User: The surface this nanobody covers is a helical stretch and a neighbouring strand on a bacterial putative pterin-4-alpha-carbinolamine dehydratase.

Target: MKRLSERAFEKLNNASKALKNNEVLEYLHQLDNWIIAKEGETSQLHKSYKFKNFIEALEFTNRIGAIAEEYNHHPAILTEWGKVEVRWWTHSVGGLHLNDFIMAEKSDGLLR

Starting nanobody: EVQLVESGGGLVQAGGSLRLSCVASGITERALIMAWYRQPPGNERDWVATIFEDDTHAADSVKGRFTVSRDNAKNTLYLQMNSLEPEDTATYYCWDQQRRIWGQGTLVTVSS

What holds them together?

Expert: The binder's CDR2 lies against the target's helix, around Asn21 and Leu25, while CDR1 and CDR3 meet the strand carrying Ile35, Ile36 and Lys38. Numbering is sequential along each chain, not by an antibody scheme. Every structure and binding outcome here is a computational prediction, not a measurement.

User: What does the binder mutation Glu53Leu do?

Expert: Glu53, in CDR2, hydrogen-bonds to target Asn21 and forms a salt bridge with Lys38. The predicted effect is strongly negative, and no reliable pose emerges. Leucine can make neither bond, which probably explains it.

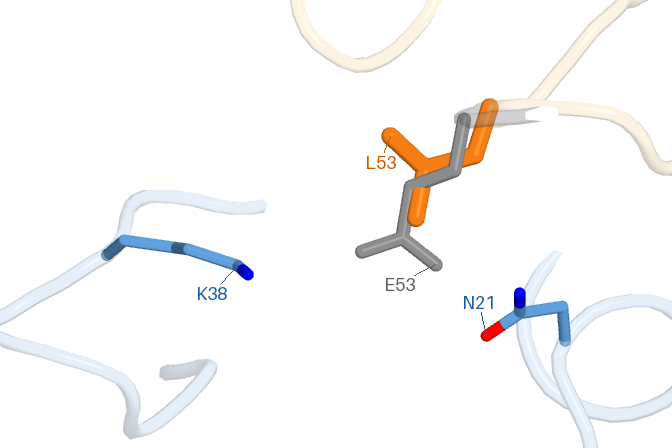
Glu53Leu near Asn21 and Lys38, with the old side chain gray, the new orange and target residues blue. Only one of the repeated predictions is pictured each time, with dashes for its possible hydrogen bonds; only those that persist from model to model count as bonds in the text.

User: And Phe52Ser/Asp55Trp/His57Asn?

Expert: These CDR2 residues line the target helix: Phe52 on Asn21, Val24 and Leu25, Asp55 bonded to Asn21, His57 on Asn22 and Leu25. The variant ranks far worse, without a trustworthy pose. Losing the phenyl ring or adding tryptophan's bulk could be responsible.

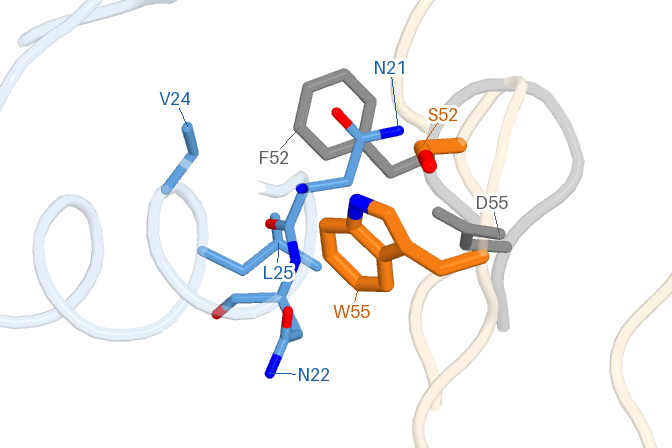
Phe52Ser and Asp55Trp overlaid on the earlier pose, with Asn21, Asn22, Val24 and Leu25.

User: What about His57Leu/Arg100Gln?

Expert: His57 touches target Asn22 and Leu25; Arg100, in CDR3, bonds to Asn33 and touches Ile35. The modelled interface improves, making this the working design. Leu57 rests on Leu25 and Gln100 on Ile35. The greasy leucine pairing plausibly helps, though neither mutation is isolated.

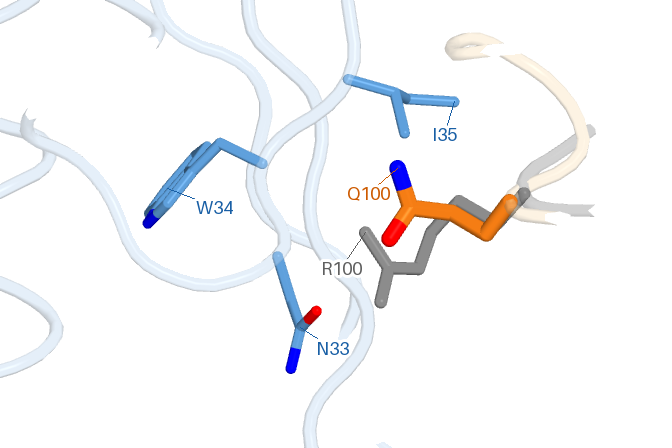
Arg100Gln beside Asn33, Trp34 and Ile35.

User: How does Gln97His fare?

Expert: Gln97, in CDR3, touches target Leu28 and Ile35 and hydrogen-bonds to the backbone of Trp34 and Ile36. The mutation is predicted to be beneficial and is kept. His97 retains the Ile36 bond and adds packing there, while binder Gln98 gains a bond to that backbone. A flat, polar ring seems to suit this strand.

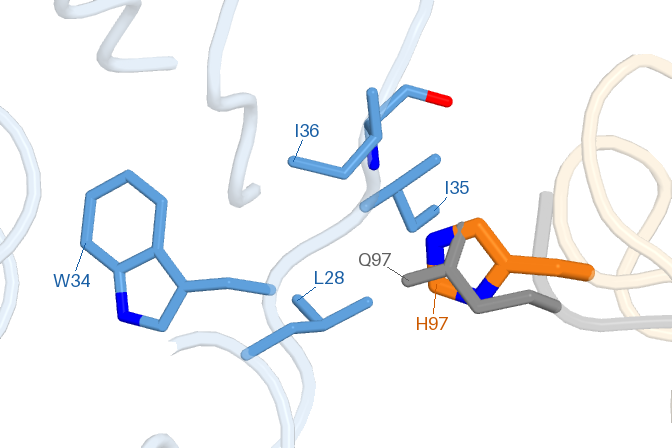
Gln97His among Leu28, Trp34, Ile35 and Ile36.

User: And Thr50Val/Phe52Tyr?

Expert: Both CDR2 residues contact target Leu25, with Phe52 also on Asn21 and Val24. This round ranks worse. The partners stay the same, so contacts don't explain it.

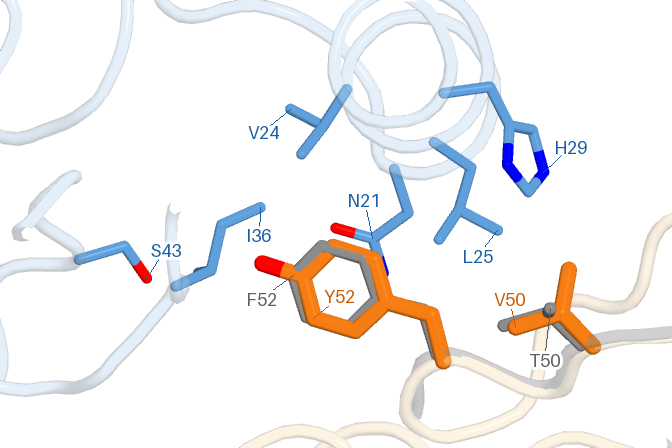
Thr50Val/Phe52Tyr with Asn21, Val24, Leu25, His29, Ile36 and Ser43.

User: What comes of Leu32Phe/Phe52Trp/Glu53Lys?

Expert: Leu32, in CDR1, leans on target Lys38, Phe52 covers the helix, and Glu53 supplies the salt bridge. The modelled interface deteriorates. Trp52 reaches target Ile36, but Phe32 finds no lasting partner and CDR3's contacts shift. Lys53 sits near the target's Lys38, making repulsion a likely contributor.

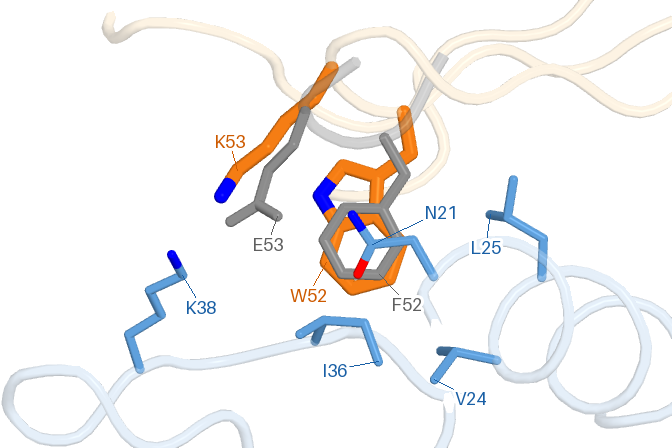
Phe52Trp and Glu53Lys with Asn21, Val24, Leu25, Ile36 and Lys38.

User: And Leu32Tyr/Ile33Leu, in CDR1?

Expert: Leu32 touches target Lys38, and Ile33 spans Leu25 and Ile36. The variant is expected to be a weaker binder. Tyr32 adds a bond to Ile36's backbone, while Leu33 keeps only Leu25. That trade offers no clear explanation.

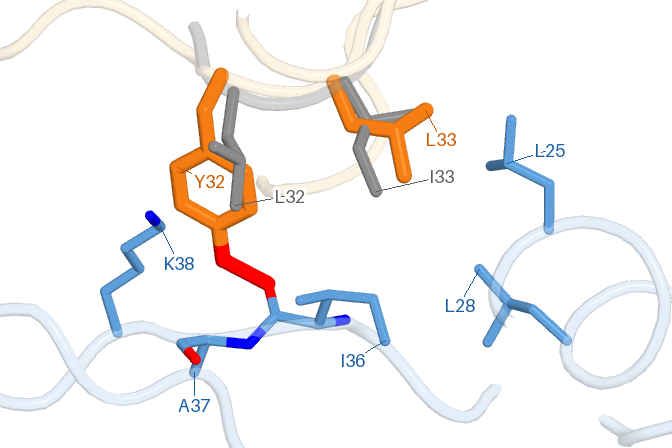
Leu32Tyr/Ile33Leu near Leu25, Leu28, Ile36, Ala37 and Lys38.

User: What about Arg30Pro/Gln98Glu?

Expert: Arg30, in CDR1, has no persistent target contact; Gln98 bonds to target Ile36's backbone. The pair is predicted to be neutral, and the working design stands. Pro30 also lacks a partner, and Glu98 rests on target Ala37, suggesting the backbone bond is replaceable.

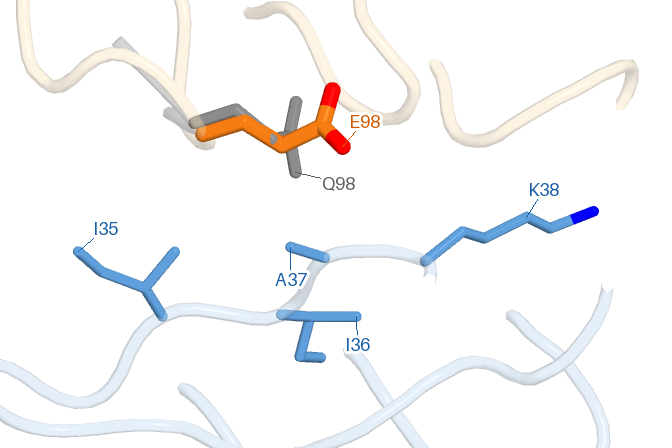
Gln98Glu beside Ile35, Ile36, Ala37 and Lys38.

User: And Phe52His/His97Ser/Gln98Trp?

Expert: Phe52 covers the target helix, while His97 and Gln98 grip the strand at Ile36. The predicted effect is sharply negative. No dependable pose remains, perhaps because both contact areas are disturbed together.

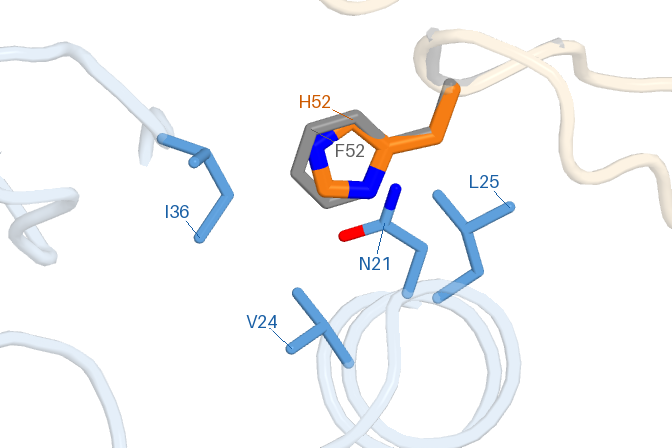
Phe52His overlaid on the earlier pose, with Asn21, Val24, Leu25 and Ile36.

User: How about Leu32Val/Ile33Arg/Leu57Asn?

Expert: Leu32 touches target Lys38, Ile33 touches Leu25 and Ile36, and Leu57 lies on Leu25 and Glu26. This ranks much worse, with no settled pose. Charged and polar groups probably suit the surface around Leu25 poorly.

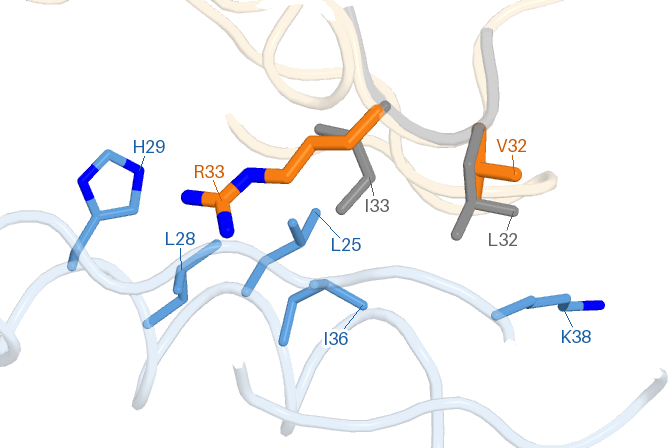
Leu32Val and Ile33Arg overlaid on the earlier pose, with Leu25, Leu28, His29, Ile36 and Lys38.

User: And Leu32Asp/Leu57Tyr/His97Ile?

Expert: The leucines contact target Lys38 and the helix respectively, and His97 bonds to Ile36's backbone. A much weaker binder is expected, and its placement is uncertain. Isoleucine's side chain cannot hydrogen-bond, which is one possible cause.

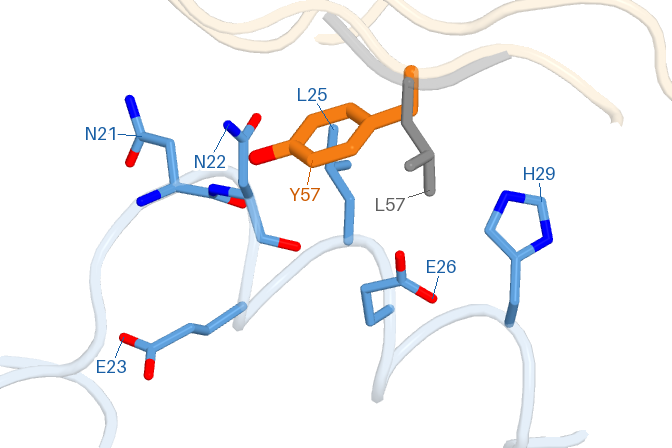
Leu57Tyr overlaid on the earlier pose, with Asn21, Asn22, Glu23, Leu25, Glu26 and His29.

User: What does Ile33Thr/Phe52Tyr/Asp55Ala do?

Expert: Ile33 touches target Leu25 and Ile36, Phe52 covers the helix, and Asp55 bonds to Asn21. The predicted effect is positive, so this becomes the working design. Thr33 only grazes target Leu28, but Tyr52 reaches Ile36 and Ala55 nestles against Asn21, Asn22 and Leu25. Binder Asp54 now bonds to Asn21, while Glu53's bond there and His97's to Ile36 disappear. Smaller neighbours may let CDR2 settle closer, which could explain why tyrosine fares differently here.

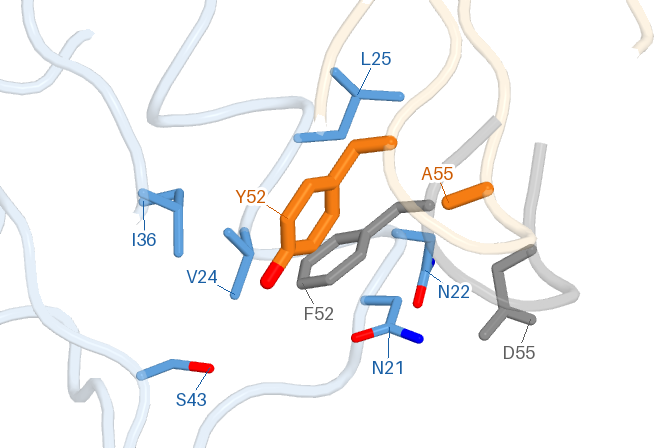
Phe52Tyr and Asp55Ala with Asn21, Asn22, Val24, Leu25, Ile36 and Ser43.

User: And Thr50Val/Glu53Leu on that design?

Expert: Thr50 touches target Leu25; Glu53 touches Asn21 and pairs with Lys38. The modelled interface deteriorates badly. Val50 and Leu53 keep the packing, but the salt bridge vanishes. That is the likeliest cause, given Glu53Leu's result alone.

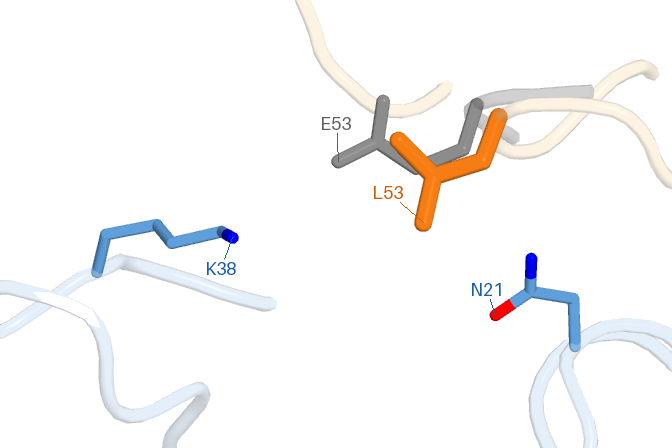
Glu53Leu beside Asn21 and Lys38.

User: What about Asp54Glu/Gln98Glu/Gln100Arg?

Expert: Asp54 bonds to target Asn21, Gln98 to Ile36's backbone, and Gln100 just brushes Asn33 and Ile35. This is expected to be a stronger binder and is carried forward. Glu54 both bonds to and packs against Asn21, Glu98 lies on Ile35, and Arg100 regains its Asn33 bond. Longer reach at 54 and 100 may help, but the credit cannot be divided.

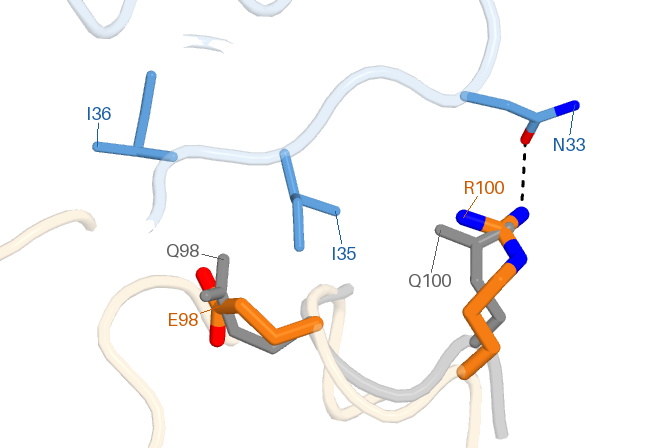
Gln98Glu and Gln100Arg with Asn33, Ile35 and Ile36.

User: And Leu32Lys/Leu57Ser/Glu98Arg?

Expert: Leu32 now touches target Ile36 and Lys38, Leu57 touches Leu25 and His29, and Glu98 touches Ile35. The combination is predicted to be highly deleterious, leaving no credible pose. Lost leucine packing and positive charge near the target's Lys38 are both plausible causes.

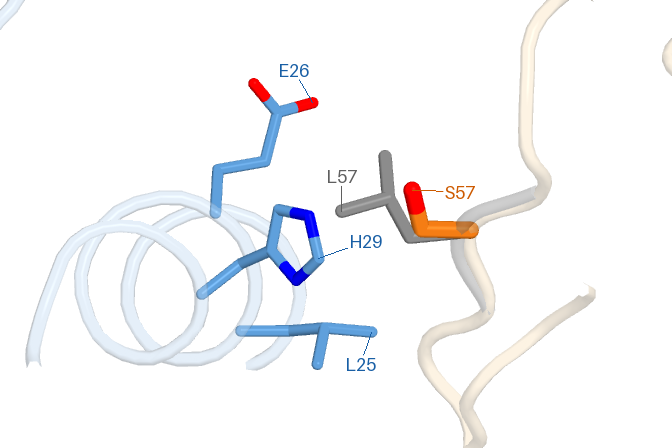
Leu57Ser overlaid on the earlier pose, with Leu25, Glu26 and His29.

User: What does Glu98Leu do alone?

Expert: Glu98 rests on target Ile35. The variant ranks far worse. Leu98 scarcely reaches Ile35 or Ala37, binder His97 loses a bond to Trp34's backbone, and Ala55 leaves Leu25. A polar side chain here may help keep the loops seated.

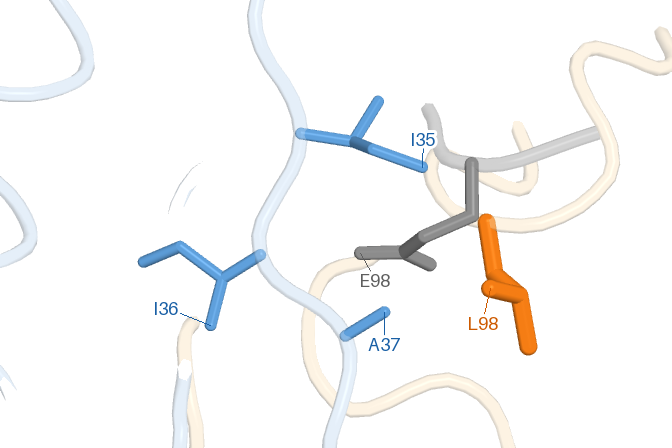
Glu98Leu near Ile35, Ile36 and Ala37.

User: And Tyr52Phe/His97Gln/Glu98Ser?

Expert: Tyr52 spans the target helix and Ile36, His97 bonds to Trp34's backbone, and Glu98 touches Ile35. The predicted effect is negative. Phe52 keeps the same partners, but Gln97 lacks the bond and Ser98 hardly reaches the strand, suggesting a looser CDR3.

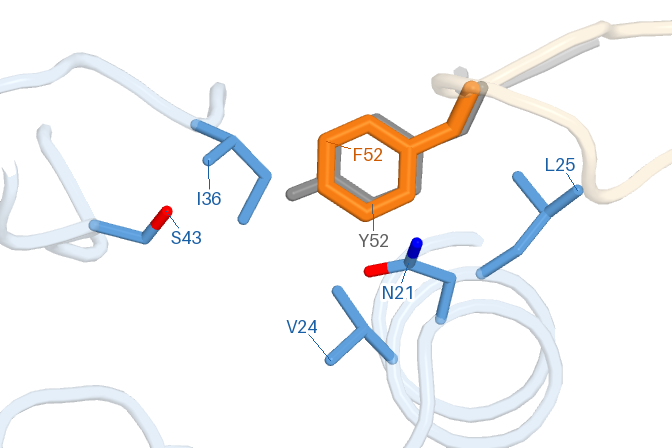
Tyr52Phe with Asn21, Val24, Leu25, Ile36 and Ser43.

User: How about Ala55Met/Thr56Val/His97Leu?

Expert: Ala55 sits against the target helix, Thr56 skims Leu25, and His97 bonds to Trp34's backbone. The modelled interface deteriorates severely, with no reliable pose. Methionine may crowd the helix, and leucine cannot replace histidine's polar ring.

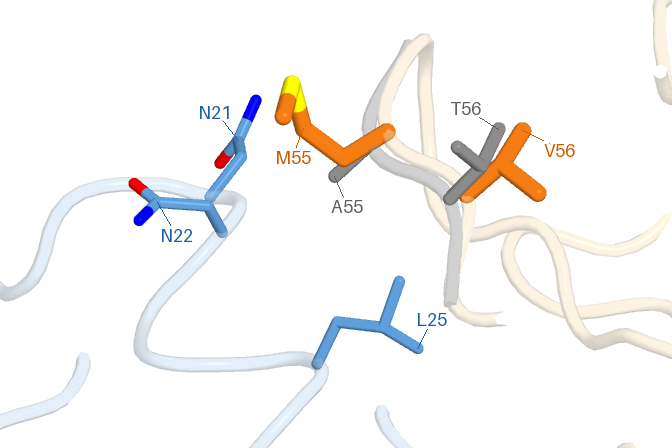
Ala55Met and Thr56Val near Asn21, Asn22 and Leu25.

User: And Ala55Gly?

Expert: Ala55 contacts target Asn21, Asn22 and Leu25. The mutation is predicted to be strongly deleterious, and no convincing pose forms. Removing the methyl group probably costs packing and makes the loop floppier.

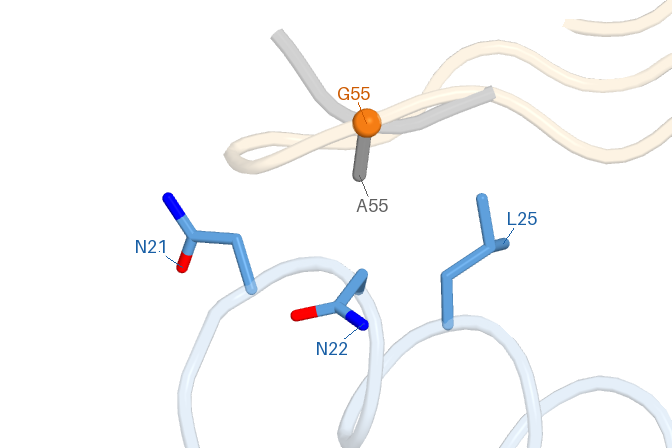
Ala55Gly overlaid on the earlier pose, with Asn21, Asn22 and Leu25.

User: Which design comes out best?

Expert: The working design from round fourteen, which ranks far better than the start and has a confidently predicted interface. It carries Ile33Thr/Phe52Tyr/Asp54Glu/Asp55Ala/His57Leu/Gln97His/Gln98Glu.

Its sequence: EVQLVESGGGLVQAGGSLRLSCVASGITERALTMAWYRQPPGNERDWVATIYEEATLAADSVKGRFTVSRDNAKNTLYLQMNSLEPEDTATYYCWDHERRIWGQGTLVTVSS

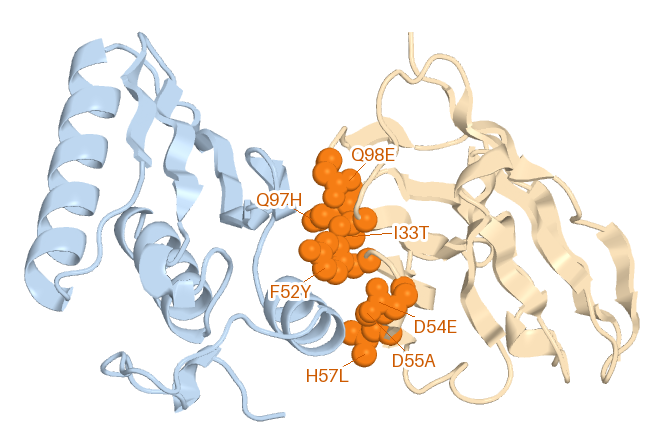
The final complex, target pale blue and binder pale orange, with side chains differing from the start as orange spheres.

User: So what does this target want?

Expert: Around the target's Leu25, the predictions favor close, largely hydrophobic packing: an aromatic ring at binder position 52, alanine at 55 and leucine at 57, alongside Thr50. They favor Glu53 opposite target Lys38, Leu32 against that lysine and Ile36, and Glu54 bonding to Asn21. Along the target's strand and adjoining loop, they favor polar CDR3 residues: His97 for a backbone bond, Glu98 on Ile35 and Arg100 reaching Asn33.

The clearest things to avoid, each seen alone, are leucine at binder positions 53 or 98 and glycine at 55. Combined mutations also argue, less firmly, against bulk at 55, small polar residues at 52 or 57, aliphatic residues at 97 and positive charge facing the target's Lys38.